# Designing a minibinder against a FecR domain protein

The target is a FecR protein domain-containing protein from Pseudomonadaceae.

Target sequence: MACLRDLFRLAVAGLCLWPVALVAQPLPDPAGYISRVSGEALVTSRGITSELLPGQAVIEGMTLHSGPGGGLAVIFEDGTVMSFGPDSELHLERYRFTPAIGAFALEARFERGTLSIESGAITRLDPDAINLRTPDARVRVRAGHALLKVSR

Starting binder sequence: DEDDDDVEFEVDDDDDDDDVRVYRIKGKDGKPRTFVVKMDNIEKAIKFLKEKGDDDLLRLLKFIQ

A model of the two together, with the target as the first chain:
């Protein structure tokens, strides 16, 4: 009478717990924040382009754009300030500011436009930390205030 | 080869007397395409750029203020 198959359920609960624990990732620490925006300013992050807003976090891998009458400024964690004139494009490749372990870097690709860099603590701690790559040159910015212009 | 677009240049904070220094960096095609201005004082830099007639950099300096 009794179907023995009903009681022969394999209690081997193959719990696929393996991959579930890897779902959460911490947000990257911001390298800095947008302090000012004038006119059109855009950010491209992971292939998505959107409007840049004051107070928005800036992280590695972002590309910042200013339009024909636009401008924008970024304040980095170390106090370095980057300001952009019209028609400017910069890709932030790497930012490290971790004095406890001696890790310092600000690496960016500046493709066109005008850029002002006023260096903060990062260059006092590592004079070689700020490196910009333009289409024509690799520019190392030590301490102080420098302007760059890349012509088309 | 490193993509003939690489010219390495340093912008130092050395103790030169000049308040404003200008560097013109030629690209791989021989044309000066990257310009670097090292400055100690924004007001003096504005005066210098007005004298040279560089409207692009002047606009940037006005934005900074």
């Amino acid at each position: 009478m009794a179907c023995l198959r009903d009681l022969f359920r394999l209690a081997v609960a193959g719990l696929c717990l393996w991959p579930v624990a890897l779902v959460a990732q911490p947000l990257p620490d911001p390298a800095g924040y947008i302090s000012r925006v004038s006119g059109e300013a855009l950010v491209t992050s992971r292939g998505i382009t959107s409007e840049l807003l004051p107070g928005q976090a800036v992280i590695e891998g972002m590309t910042l754009h200013s339009g024909p009458g636009g401008g924008l400024a970024v304040i980095f964690e170390d106090g370095t300030v980057m300001s952009f004139g019209p028609d400017s494009e910069l890709h932030l490749e790497r930012y490290r500011f971790t004095p406890a372990i001696g890790a310092f870097a600000l690496e960016a690709r500046f493709e066109r436009g005008t850029l002002s860099i006023e260096s903060g603590a990062i260059t006092r701690l590592d004079p070689d930390a700020i490196n910009l790559r333009t289409p024509d040159a690799r520019v190392r910015v030590r301490a102080g205030h420098a302007l760059l212009k890349v012509s088309r | 080869d490193e993509d003939d677009d690489d010219v390495e240049f340093e912008v130092d904070d050395d103790d030169d007397d000049d308040d404003v220094r200008v560097y013109r960096i030629k690209g791989k095609d021989g044309k000066p395409r990257t310009f670097v201005v090292k400055m100690d004082n924004i007001e003096k830099a504005i005066k210098f750029l007005k004298e040279k007639g560089d409207d692009d950099l002047l606009r940037l300096l006005k934005f900074i203020q």

Every structure and outcome here is a computational prediction, not a laboratory measurement.

## 1. E10M and D12E

What happens when one binder acid turns nonpolar and another grows longer? The candidate ranks about level with the starting design, which remains the reference, the best design so far.

In the binder's first strand, E10 forms salt bridges with the target's R140 and R142 but sits near the like-charged target D128. Methionine gives up both attraction and repulsion while still resting against R140, so the effects may cancel. In the adjoining loop, E12 preserves the salt bridge to R142.

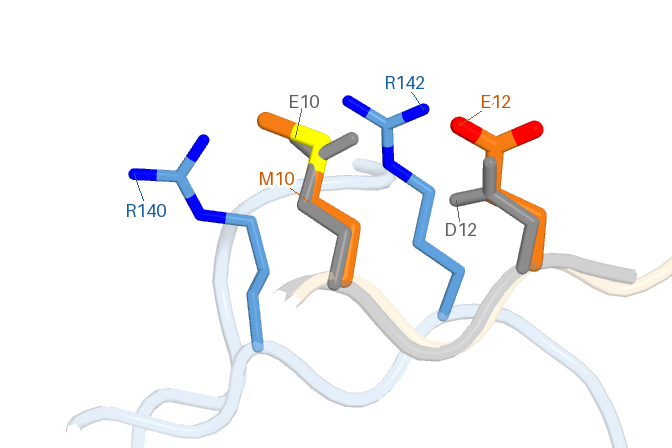
E10M and D12E beside R140 and R142, with old side chains in gray, new ones in orange and target residues in blue. Only one of the repeated predictions is pictured each time, with dashes for its possible hydrogen bonds; some don't hold up in repeat predictions, and the text doesn't count them.

## 2. G27F and V36I

How does extra hydrophobic bulk fare in a loop and the third strand? Predicted binding is weaker, and the reference stays.

F27 leans on the target's D136, which glycine only grazes, while I36 meets the same target residues as valine, V139 and L148. Elsewhere, the binder's V7 and F9 lose backbone hydrogen bonds to the target's D136, R138 and R140. That loosened strand pairing may explain the drop, though either swap could be responsible.

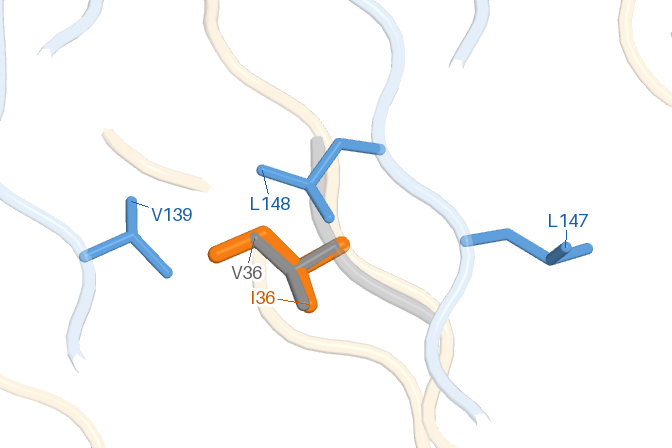
V36I with target residues V139, L147 and L148.

## 3. L57I and F63Y

What follows from two conservative swaps in the second helix? The candidate ranks far lower and is discarded.

In the reference, L57 lies against the target's T114 and K149, and F63 nestles among its R36, S38, G71, L72 and S83. Isoleucine branches closer to the backbone and suits helices less well, while tyrosine adds a hydroxyl that needs room and a partner. The candidate cannot be placed reliably on the target, so no new contacts show which matters.

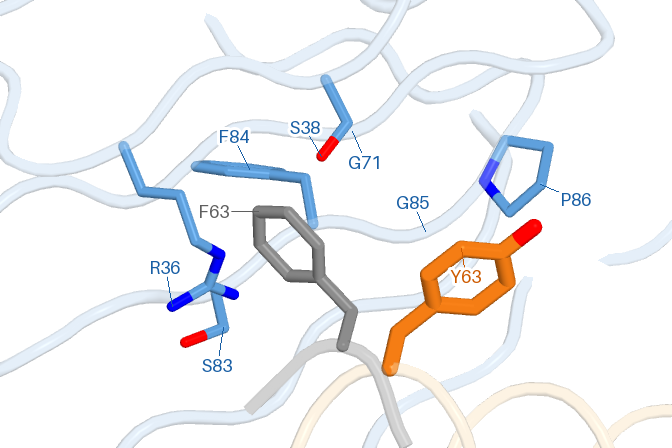
F63Y with target residues R36, S38, G71 and S83 through P86.

## 4. D6L and M39F

What about leucine in the opening loop and an aromatic ring in the third strand? These swaps are predicted to strengthen binding, and both enter the new reference.

L6 trades aspartate's salt bridges with the target's R133 and R138 for nonpolar contact with its A137. F39 keeps methionine's backbone bond to target H145 and its side-chain contact with H145 and L147, a surface that a flat, rigid ring may cover better. The gain comes despite lost backbone bonds at binder V7 and F9, and neither swap can claim it alone.

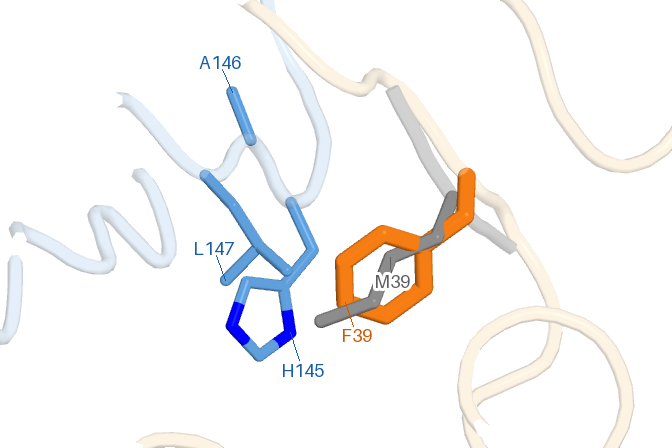
M39F with target residues H145, A146 and L147.

## 5. G27V, R33E and L60I

How does a charge reversal fare alongside two branched side chains? The candidate ranks worse, leaving the reference in place.

V27 presses against the target's D136. In the third strand, E33 retains the backbone bond to target S151 and escapes arginine's repulsion from target R152, but now brings its own negative charge near D136. In the helix, I60 keeps leucine's target neighbors, S83, F84 and T114 through S116, and adds G85. Crowding and repulsion around D136 are plausible costs, as is isoleucine's shape.

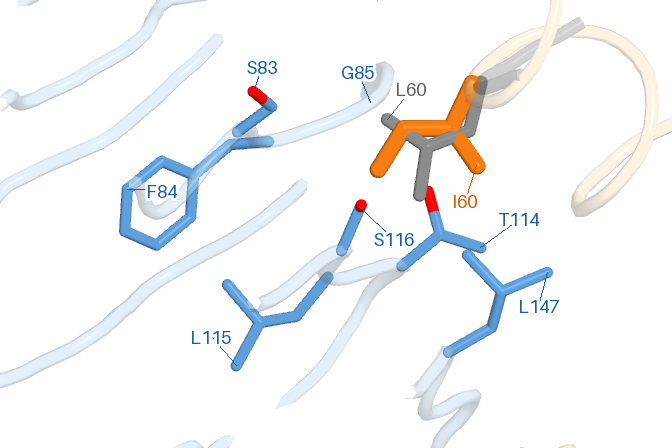
L60I with target residues S83 through G85, T114 through S116, and L147.

## 6. D1Y, K28A and D54Q

What does removing three charges from the binder's loops do? Predicted affinity is essentially unchanged, and the swaps are not kept.

Position 1 has no lasting target contact with either side chain, and position 28 merely brushes the target's D136. Q54 replaces a salt bridge to target K149 with a hydrogen bond, suggesting that a neutral polar group can serve here. The binder's F63 also slips from part of its site without an evident net cost.

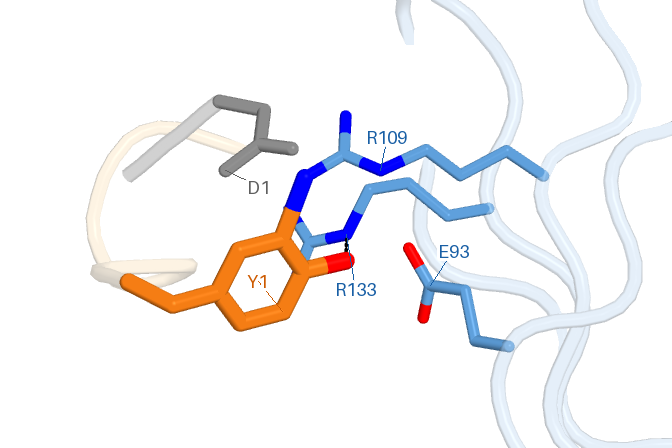
D1Y with target residues E93, R109 and R133, the old binder overlaid on the new pose.

## 7. L49D and D56E

How does the design respond to an acid in the first helix and a longer acid in the second? It ranks much worse, so neither swap carries forward.

In the reference, L49 only skims the target's L147, and D56 sits loosely by its T114 and K149. The candidate has no trustworthy bound arrangement, and those faint contacts do not explain the result. One possibility is that replacing leucine with a charge disturbs the binder's own fold.

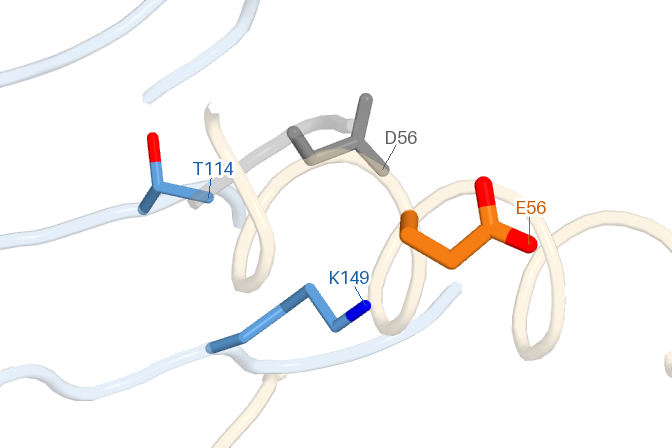
D56E with target residues T114 and K149, the variant overlaid on the earlier design's pose.

## 8. D5L, D54K and F63A

What if two loop acids are replaced and the helix loses a ring? The ranking hardly moves, and the reference stands.

L5 exchanges a salt bridge with the target's R133 for contact with its A137 and a backbone bond to its R138. K54 loses the salt bridge to target K149, and A63 leaves the site around target R36 and S38 empty. Either these lost contacts are dispensable or the new ones at position 5 compensate.

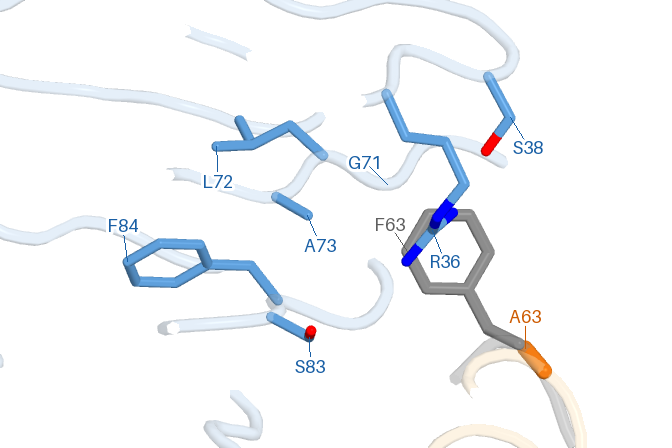
F63A with target residues R36, S38, G71 through A73, S83 and F84.

## 9. F35K and F63W

What comes of turning one phenylalanine into lysine and another into tryptophan? Predicted binding is stronger, and this candidate becomes the reference.

In the third strand, K35 gives up the ring's contact with the target's K149 but keeps the backbone bond to it. W63 stays among target R36, S38, G71 and L72, leaves S83, reaches A73 and adds a hydrogen bond to S38. A broader ring carrying a hydrogen-bond donor seems suited to this partly polar site, although the swap is not tested alone.

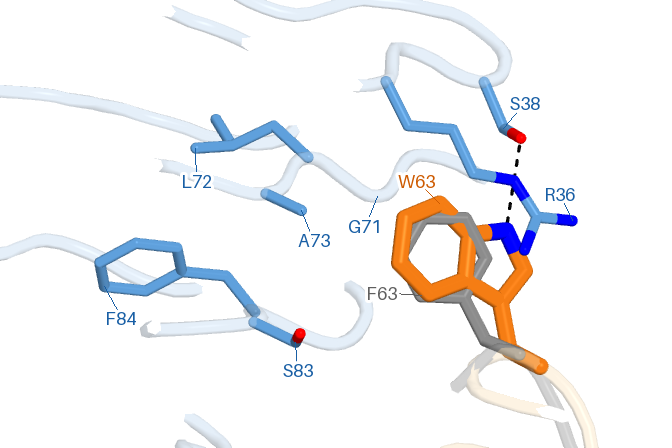
F63W with target residues R36, S38, G71 through A73, S83 and F84.

## 10. D3Y and I25T

What do hydroxyl-bearing side chains bring to the opening loop and second strand? The candidate ranks much like the reference and does not replace it.

Y3 loses aspartate's salt bridge to the target's R138 and finds no stable partner. T25 trades isoleucine's nonpolar contact with target A137 for a hydrogen bond to neighboring D136. This target loop appears able to accommodate either chemistry from position 25.

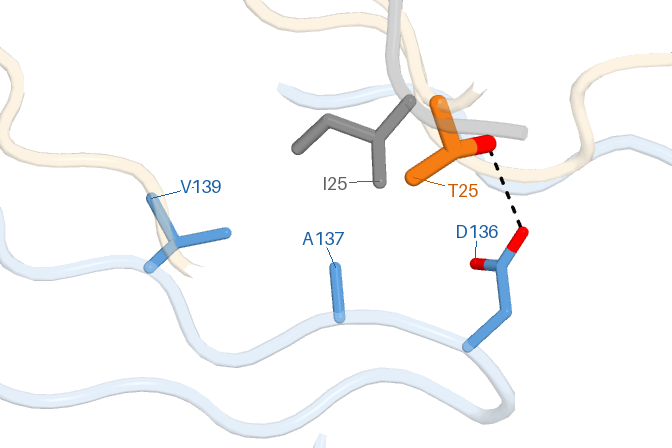
I25T with target residues D136, A137 and V139.

## 11. V7P, F9V and T34V

How does a loop proline fare together with two strand valines? Predicted affinity is higher, and all three swaps join the reference.

The backbone bond at position 7 moves from the target's R140 to its R138. V9 pairs with the backbone of both arginines, whereas F9 only grazes target R142. Proline restricts the loop and valine favors strands, so together they may steady this pairing. V34 gives up threonine's hydrogen bond to target T134 and settles against D136 and A137. The credit belongs to the set.

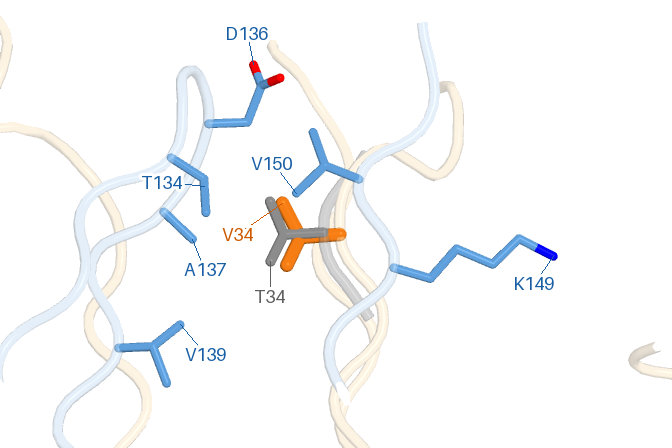
T34V with target residues T134, D136, A137, V139, K149 and V150.

## 12. P7H and V34T

What happens with histidine at position 7 and threonine back at 34? The candidate ranks lower, so proline and valine stay.

H7 keeps the backbone bond to the target's R138 and adds one to its D136, while T34 hydrogen-bonds to target T134 and D136. The binder's R33, however, loses contact with D136 and target R152. Extra hydrogen bonds need not pay, since polar groups must shed water to form them. The result supports P7, V34 or both, without separating them.

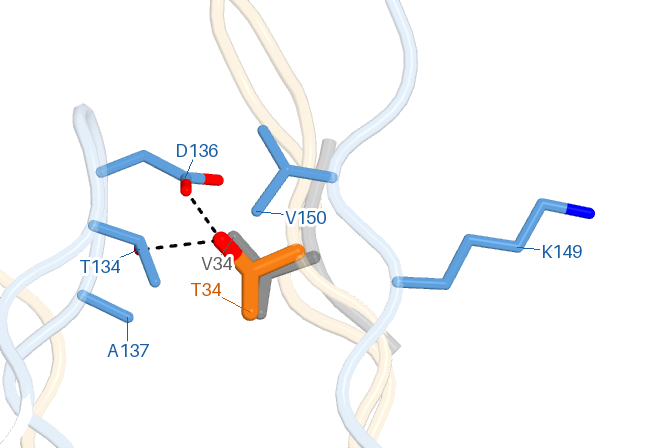
V34T with target residues T134, D136, A137, K149 and V150.

## 13. D13E, K35R and K38A

What if two charged side chains grow and a third is trimmed away? Predicted binding is about the same, and the reference is retained.

In its loop, E13 touches the target's A143 just as aspartate does. R35 keeps the backbone bond to target K149 and adds side-chain contact. Position 38 stays only loosely near target H145 and A146. Along this part of the third strand, the backbone may matter more than these side chains.

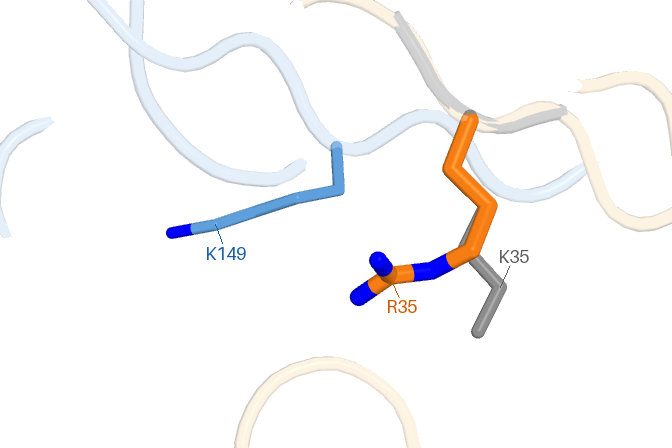
K35R with the target's K149.

## 14. K38E and L57E

How do glutamates fare in the third strand and second helix? They are predicted to weaken binding, and both are dropped.

E38, like lysine, has little to do with the target. E57 stays beside the target's L147 and K149 but loses leucine's contact with T114 and forms no salt bridge. The binder's F39 also parts from L147. An unpaired charge against this hydrophobic spot is the likelier cost, though the swaps are not separated.

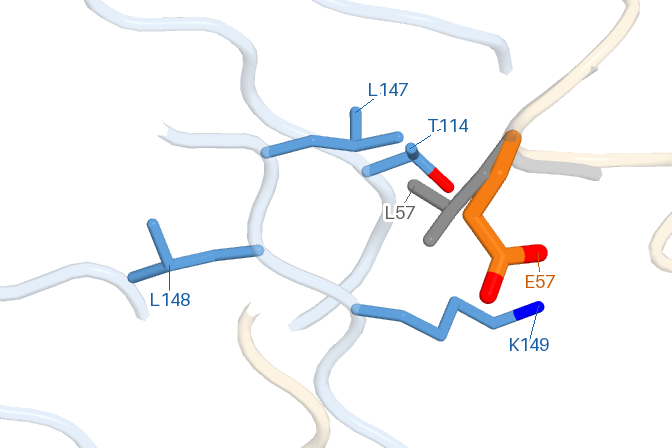
L57E with target residues T114, L147, L148 and K149.

## 15. D13W and L57W

What does tryptophan do in both a loop and the second helix? Predicted affinity is far lower, and the reference holds.

W13 extends contact from the target's A143 to its G144. W57 keeps leucine's target neighbors and adds L148, including a hydrogen bond to its backbone, while binder D54 loses its salt bridge to target K149. The contacts alone do not explain so large a fall. Isoleucine, glutamate and tryptophan at 57 all appear in lower-ranking candidates, hinting that leucine's particular shape matters.

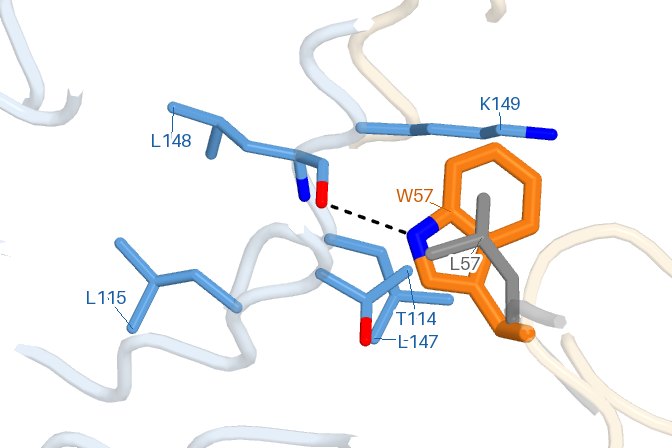
L57W with target residues T114, L115, L147, L148 and K149.

## 16. G27H, F39Y and D56Y

How do three polar aromatic side chains fare? The candidate ranks worse and is set aside.

H27 hydrogen-bonds to the target's D136, yet like the other replacements for this glycine, it belongs to a lower-ranking candidate. The loop may need glycine's flexibility or small size. Y39 reproduces phenylalanine's contacts, with no gain from its hydroxyl. Y56 still lies against target K149 but cannot form aspartate's salt bridge, and the binder's K35 now sits near that like charge.

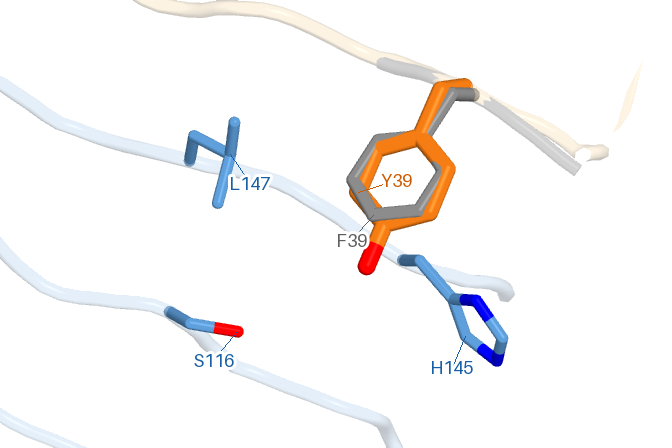
F39Y with target residues S116, H145 and L147.

## What this target wants from a binder

The best design is candidate 11, which carries D6L, V7P, F9V, T34V, F35K, M39F and F63W. It ranks far above the start, with a confidently predicted interface.

Final binder sequence: DEDDDLPEVEVDDDDDDDDVRVYRIKGKDGKPRVKVVKFDNIEKAIKFLKEKGDDDLLRLLKWIQ

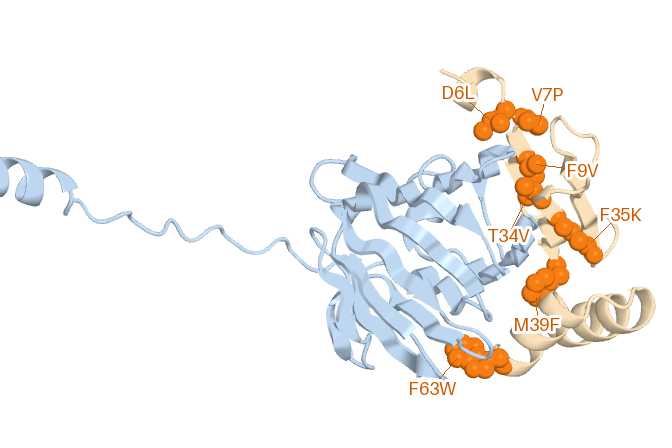
The final complex, with the target in pale blue, the binder in pale orange and side chains that differ from the start as orange spheres.

The predictions favor backbone pairing along two target strands. Binder P7, V9 and V11 follow the target's R138 to R142, while binder positions 33, 35, 37 and 39 follow its S151 back to H145. Proline at 7 and valine at 9 suit the first stretch, and nonpolar L6 and V34 rest against the target's D136 and A137.

The favored design covers the target's L147 with hydrophobic V37, F39, L57 and L61. Its L60 lies against target S83, F84 and T114 through S116, and tryptophan at 63 fills the site by target R36 and S38. Acids at binder positions 10 and 12 meet target R142, and those at 54 and 56 meet target K149, although 10 and 54 tolerate other side chains.

The predictions argue against replacing the binder's G27 or L57, and suggest caution with acids at 33 and 49 or changes to D56. Because the swaps always come in groups, each of these preferences is an inference.